# Engineering a nanobody against NosL

The site on NosL, a nitrous oxide reductase accessory protein from Pseudomonadota, poses a problem of mixed chemistry. It is built mostly from loops, where charged side chains lie close to leucine, methionine and glycine. Covering nonpolar groups is generally favorable, but doing so can strip water from the charges beside them, a cost that a binder must somehow repay.

The target sequence is: MKCKRNAAALAALLLLLAGCGDAARSLAAGEPVDDAVCALDGMSLKDYPGPKAQIVFRDGRIDYFCSLSELFEVLFGDDGQRGIGASYVQDMGKADWSKPRGHWIEARSAFYVIESRAQGAMGPTIGTFAGKEDAQAFAAREGGRVLDYSQIKPGVLKPGTRPGHDAHDDSMR

The starting nanobody is: QLQLVESGGGLVQAGGSMRLSCAASRNVNDGPMGWHRQAPGKQRELVAKIRGDRISYADSVKGRFTISRDNTKNTVYLQMNSLKVEDTAVYYCAAADREEKKRYWGQGTQVTVSS

Structure prediction before any mutation:
């Protein structure tokens, strides 16, 4: 009765390869395929300018997001952290704003430029950068404020702030 | 698997109003629905989207356009007021099924705003 031992060994080997290989690689950023869609709105990820984001789940699934606002909507949701292995954004110090590709960096290590005039799919969008100097240069050109990851909290990105002029809206809050 | 049928487009004078409708052939499992547009020679742009109670608008249409939906009819609407010539475009309905993680498009409806 050899079939059981061989089938178990082959199945165990395949499971170990898939599990070990997938688990070992499941936390790394993936480059989206050309027809990848944004998890929250179903739109083609590659049709719009501005930095994209992804969540790599512990089981190896990847969700892509058309903007940082969408990423943080998930991360701040009640169940948004469940099963997350890692989160990535694009370094716009290196990627092209109009057609960003590659240059994935950990969201926790990125610098964020909010409230700038730089355009995404629906108007101004958040920029992301690996280096603080690149974020500061971007803010000098496009306006806005530079934040690190720990400063991104619920309410900081909330829609409903009055549209700013070239300078940030300075109304007495 | 999912068909989206737009209606309501046509010709309208600047300053006028128009309402677009998009009926989905089935429920999209709490997935988003929305409207995009593409003017000649331009990139397609997202105009408005709705998912549950969350609504977003492109800055170019805020205050003039209103998206809404009727879940009992699997239909999304775009009310377009104070129309401008630059709103002239083919308008596409889009939806994503949350469970399939797949995007679906309608065939598009022409909106032409004359000055």

Every structure and every change in binding described here is a prediction, not a measurement. Residues are numbered sequentially along each chain, without an antibody numbering scheme. Each design applies one or more swaps to the running best. At first this is the starting nanobody, which has no reliable placement on NosL.

1. The swap A96V, in the nanobody's CDR3 loop, is predicted to weaken binding. Valine replaces a methyl group with a branched side chain that needs more room near the backbone. Neither version has a dependable pose, so contacts cannot explain the result. Alanine stays.

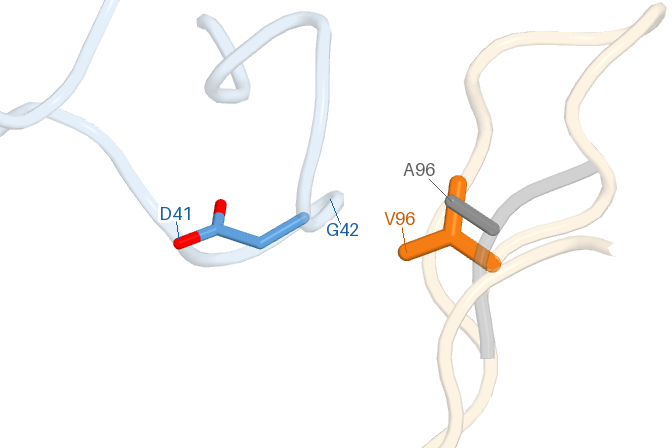
The A96V swap is shown with the old side chain in gray, the new one in orange, and target residues D41 and G42 in blue. These views use one predicted model apiece and draw its polar contacts as dashes; some don't hold up in repeat predictions, and the text doesn't count them.

2. Making R51F/D53G in CDR2 is predicted to weaken binding. The pair removes a positive and a negative charge, adds an aromatic ring and loosens the backbone. The nanobody's placement remains uncertain, and the effects of the two swaps cannot be separated. Both are dropped.

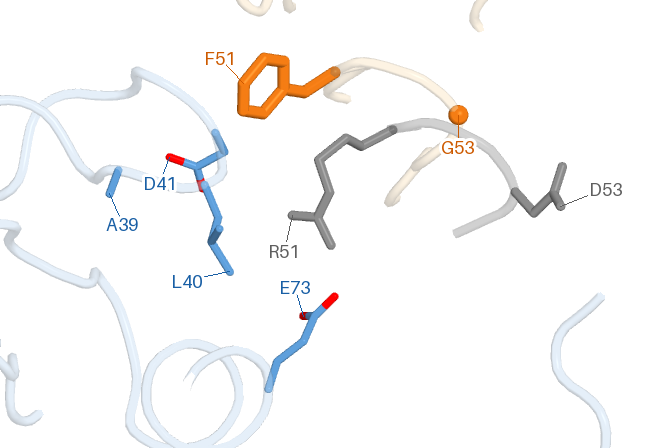
R51F/D53G is shown with target residues A39, L40, D41 and E73.

3. On its own, R51D is predicted to weaken binding and is set aside. This CDR2 swap turns a long cation into a short anion. Repulsion from the site's acidic residues is a reasonable guess, although there is no trustworthy pose to support it.

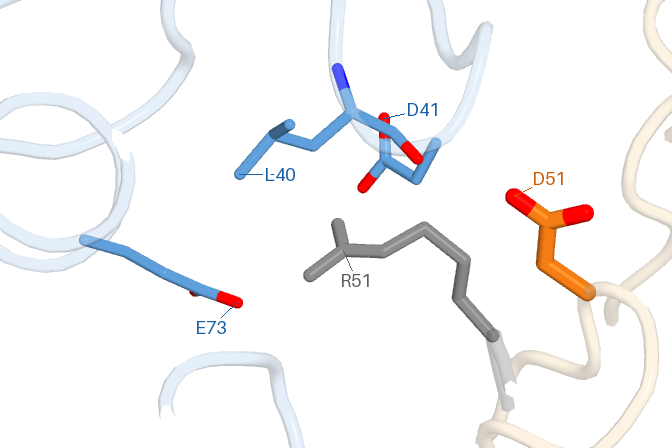
R51D is shown with target residues L40, D41 and E73.

4. With R51L/R54I, binding is predicted to weaken. Two CDR2 arginines become hydrocarbon side chains, which can fill nonpolar space but cannot form salt bridges. The added hydrophobic surface brings no definite binding arrangement, and the running best is unchanged.

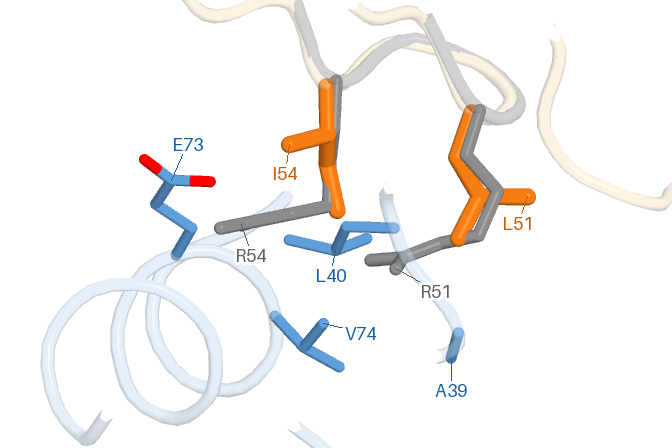
R51L/R54I is shown with target residues A39, L40, E73 and V74, with the old binder laid onto the new pose.

5. The triple swap R51M/S56I/R103F is predicted to weaken binding. It makes CDR2 and CDR3 more hydrophobic at the expense of two positive charges and a hydroxyl group, and the pose stays unresolved. Every design so far that replaces R51 has lost ground, which suggests a role for that arginine, though only R51D tests it alone. None of these swaps is kept.

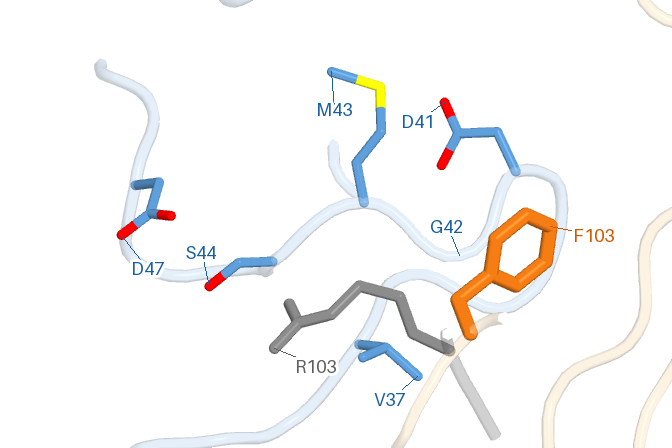
R103F is shown with target residues V37, D41, G42, M43, S44 and D47.

6. Combining A58D in CDR2 with K101F/R103F in CDR3 is predicted to weaken binding. Each swap shifts the nanobody's charge in the negative direction, which may suit an acidic site poorly. No reliable contacts are available to check that idea, and the starting nanobody remains the running best.

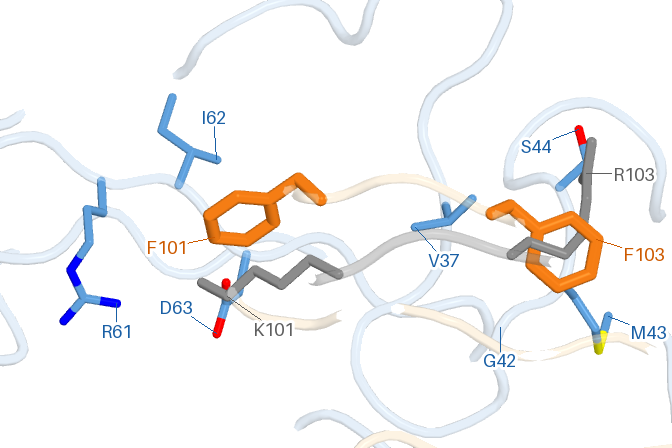
K101F/R103F is shown with target residues including G42, M43, S44, I62 and D63.

7. The CDR2 swap R54K is predicted to strengthen binding and is carried forward. The nanobody now takes a well-defined pose, with K54 resting against target E73. Arginine and lysine carry the same charge, so the difference probably lies in shape: a slim chain ending in an amine may fit beside this glutamate more easily than a broad, flat guanidinium group.

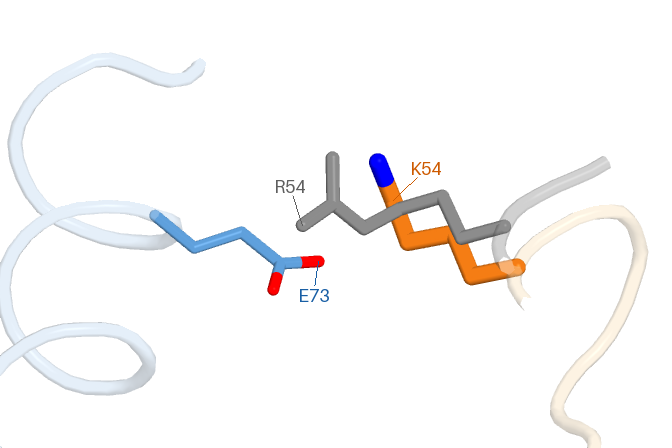
R54K is shown with target residue E73.

8. The pair K49R/A96G is predicted to weaken binding greatly. In the running best, K49 of CDR2 lies against target D41 and M122 and forms salt bridges with target D41 and E70, while A96 of CDR3 covers target G42. Lysine suits such mixed surroundings because it offers both a hydrocarbon stem and a charged tip. After the swaps, the pose is no longer dependable. Arginine may fit poorly, or glycine may leave a gap and loosen the loop, but this design cannot say which. Both are rejected.

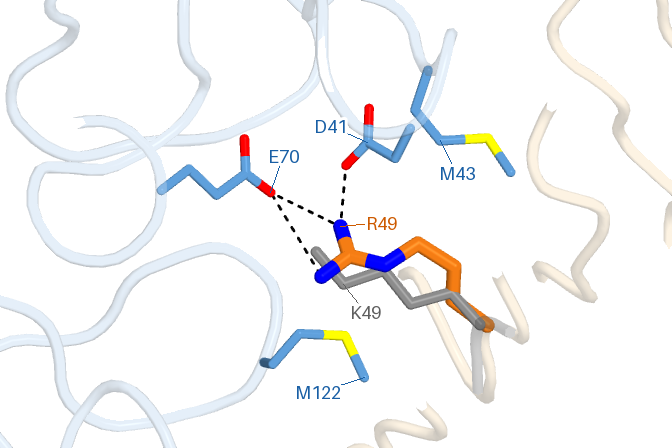
K49R is shown with target residues D41, M43, E70 and M122.

9. Together, V28I/R103L are predicted to strengthen binding. Position 28 in CDR1 makes no lasting contact with NosL in either form. In CDR3, R103 lies against target G42 and M43 and hydrogen bonds to the G42 backbone, whereas L103 settles against target S44. The pose shifts, and the nanobody's framework residue L46 meets target Y48. Better nonpolar packing may outweigh the lost hydrogen bond, although an indirect contribution from I28 cannot be excluded. Both swaps join the running best.

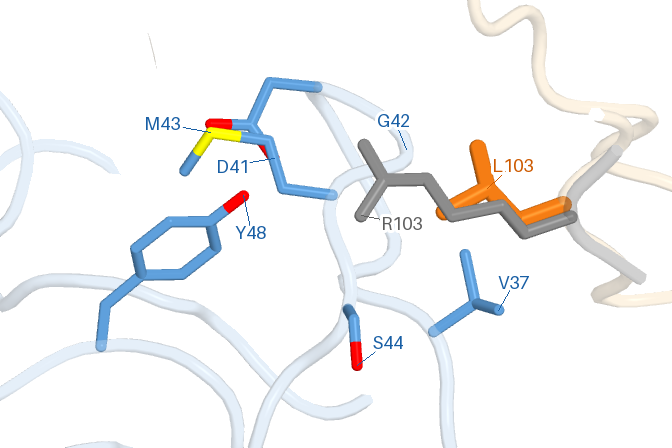
R103L is shown with target residues including G42, M43, S44 and Y48.

10. R51F/I55T/A96V is predicted to weaken binding sharply. Before the swaps, the nanobody's R51 rests against target L40, hydrogen bonds to its backbone and forms a salt bridge with target E73. Its CDR2 neighbor I55 only grazes target G164 and D169, and A96 sits against target G42. Afterward, no reliable pose remains. Phenylalanine cannot reproduce arginine's polar interactions, and valine may crowd the target backbone. Either could account for the loss, and all three swaps are discarded.

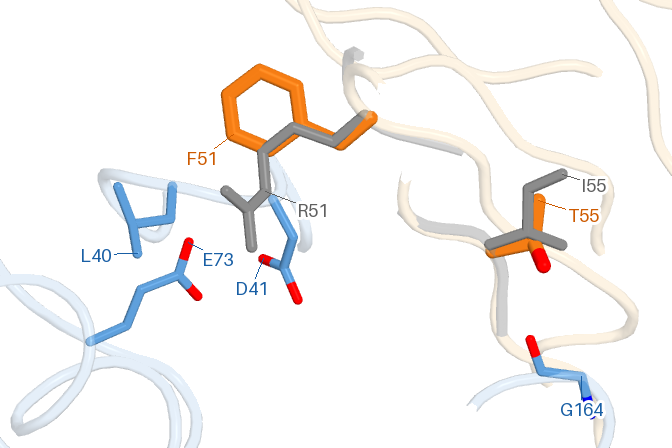
R51F/I55T is shown with target residues L40, D41, E73 and G164, with the variant laid onto the earlier design's pose.

11. In CDR1, P32E is predicted to weaken binding by a wide margin. Proline fits against target D41 and G42, while the glutamate version cannot be placed with confidence. The swap probably brings a carboxylate too near that of D41, and it also removes a ring that restrains the loop. Because it is made alone, the loss can be assigned to this position, and proline stays.

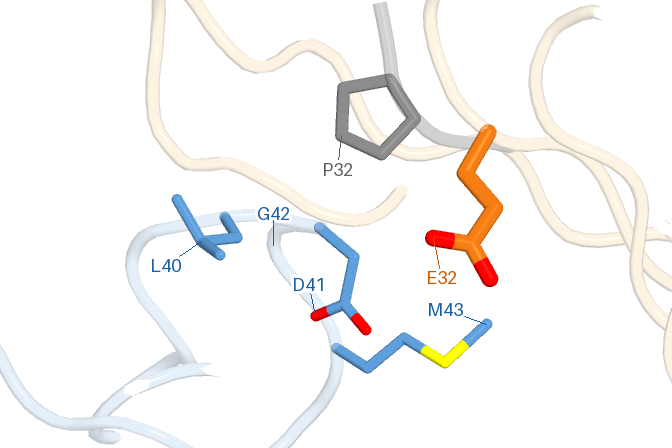
P32E is shown with target residues L40, D41, G42 and M43.

12. The CDR2 pair R51F/K54R is predicted to weaken binding severely. In the running best, R51 and K54 both form salt bridges with target E73, and R51 also holds the backbone of target L40. The variant loses its defined pose and is dropped. An arginine at 54 evidently does not make up for the one removed from 51, which suggests that the position and shape of each cation matter.

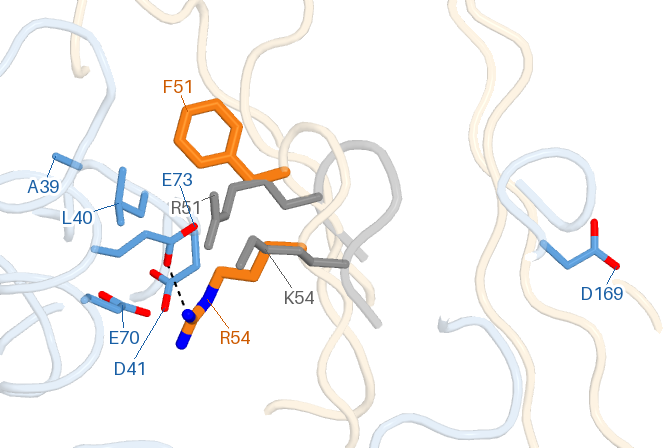
R51F/K54R is shown with target residues including L40, D41, E70 and E73.

13. With K54R/A96V/L103K, binding is predicted to weaken greatly. The swaps disturb the nanobody's contacts with target E73, G42 and S44, respectively, and leave its placement uncertain. K54R undoes an earlier gain, A96V was unfavorable alone, and L103K returns a charge to a position where leucine packs. Each is a plausible contributor, and none is retained.

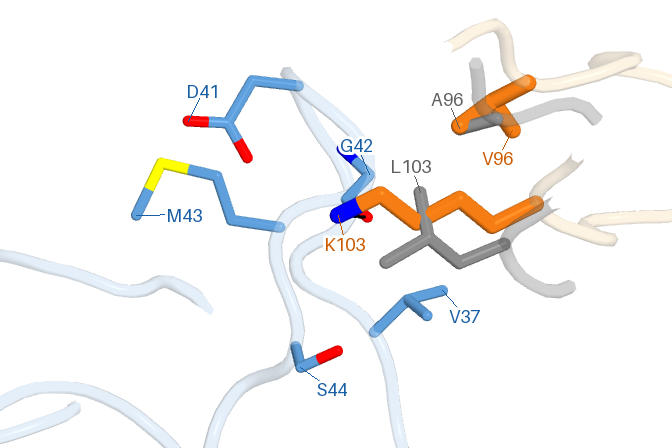
A96V/L103K is shown with target residues V37, D41, G42, M43 and S44.

14. The single CDR3 swap R98H is predicted to weaken binding. R98 donates a hydrogen bond to the backbone of target L40, whereas H98 makes no persistent contact, and the pose shifts. Histidine is shorter and mostly neutral, so it seems to give up the interaction without supplying another. The running best keeps its arginine.

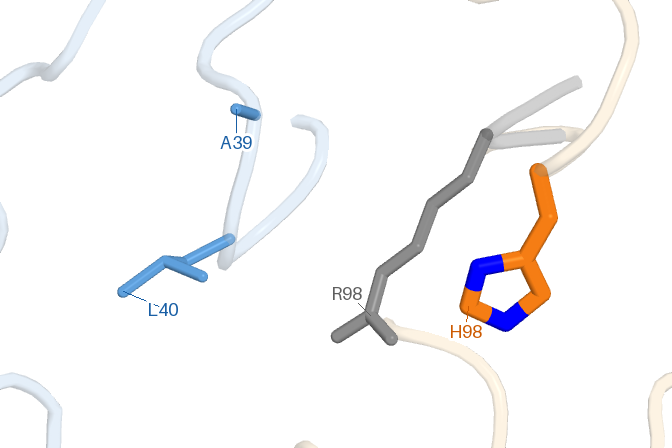
R98H is shown with target residues A39 and L40.

15. M33V/S56G/R98L, with one swap in each CDR, is predicted to strengthen binding and becomes the running best. V33 brushes target M43, where M33 had no lasting contact. G56 trades serine's packing against target M122 for light contact with M122, D170 and S171. L98 gives up the hydrogen bond to target L40 and skims target V37, C38, A39, L40 and G42. As the pose shifts, the nanobody's R51 loses its own bond to the L40 backbone but settles against target D41, and its K62 forms a salt bridge with target D169. The new side chains touch only lightly, so the gain may come from reseating the whole interface. Arginine at 98 is dispensable in this combination, but no single swap can take the credit.

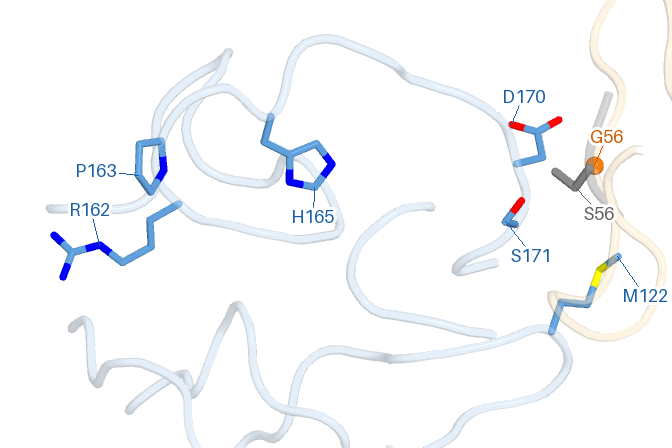
S56G is shown with target residues including M122, H165, D170 and S171.

16. Introducing D30L/G31D/I55P is predicted to strengthen binding, and all three swaps are kept. CDR1 positions 30 and 31 have no steady contact with NosL before or after. In CDR2, I55 makes a backbone-to-backbone hydrogen bond with target D170, while P55 stays clear of the target. Elsewhere, the nanobody's R51 gains a salt bridge with target D41. Its K49 takes over from framework H36 in hydrogen bonding to target Y48 and loses the salt bridge with target E70. Framework R44 also comes close to the like charge of target K46. These mixed changes do not clearly explain the gain, though the swaps may favor loop shapes that present the contacting residues better.

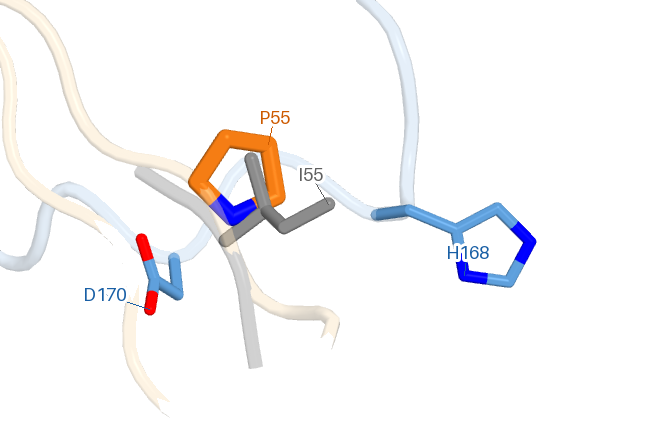
I55P is shown with target residues H168 and D170.

17. The pair A58S/A94Y is predicted to weaken binding greatly. A58 in CDR2 only grazes target A121 and M122, and A94 in CDR3 just reaches target M43. Their replacements press more fully against M122 and M43, respectively. The nanobody's H36 also gains contact with target M43 and Y48, and its K49 recovers the salt bridge with target E70. However, its P32 parts from target G42, and its R44 loses a salt bridge with target D47 while moving away from target K46. The added bulk, most plausibly the tyrosine, may lever other parts of the interface apart. Closer local contact need not improve the whole fit, and neither swap is kept.

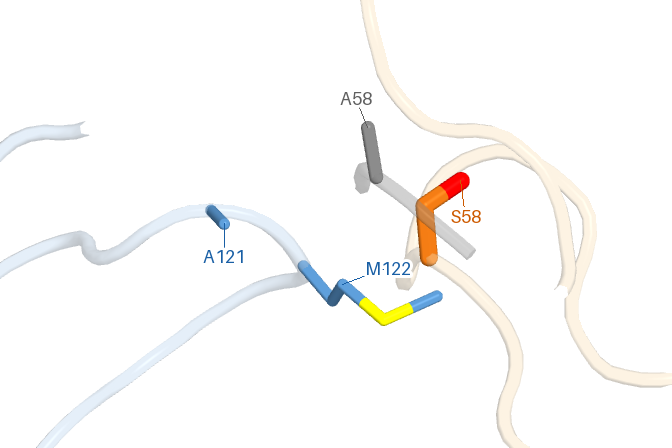
A58S is shown with target residues A121 and M122.

The overall best is design 16, which carries V28I/D30L/G31D/M33V/R54K/I55P/S56G/R98L/R103L. It has a confidently modelled interface and is predicted to bind far more strongly than the starting nanobody.

Its sequence is: QLQLVESGGGLVQAGGSMRLSCAASRNINLDPVGWHRQAPGKQRELVAKIRGDKPGYADSVKGRFTISRDNTKNTVYLQMNSLKVEDTAVYYCAAADLEEKKLYWGQGTQVTVSS

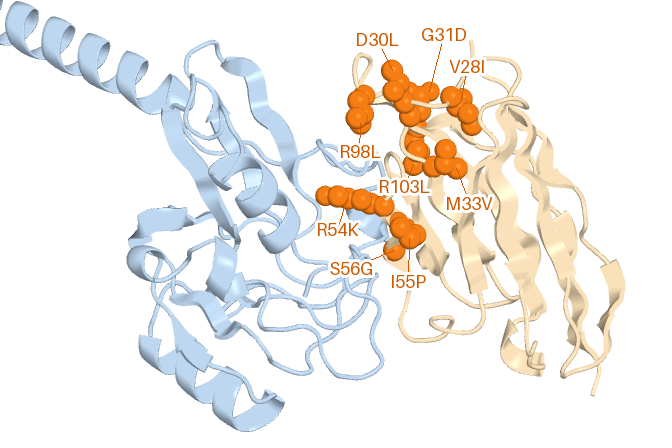
The final complex is shown with NosL in pale blue, the nanobody in pale orange, and the side chains that differ from the start as orange spheres.

Against this site, the predictions favor well-placed cations facing the target's acids. The nanobody's K49 pairs with target D41, R51 with D41 and E73, K54 with E73, R44 with D47, and K101 with D63. Hydrogen bonds reinforce these, running from the nanobody's H36 to target D47, from K49 to target Y48, and from K101 to the backbone of target I62. Charge alone appears insufficient, since lysine is favored over arginine at 54.

Between the charges, the predictions favor compact nonpolar side chains. The nanobody's P32 and A96 fit closely over target G42, its L103 meets target M43 and S44, and its framework L46 covers target M43, Y48 and M122. The computed results argue against an acid at binder position 32 or 51, valine at 96 and histidine at 98. Less certainly, because these swaps come only in combinations, they also disfavor hydrophobic replacements for R51, arginine at 49 and a bulky ring at 94.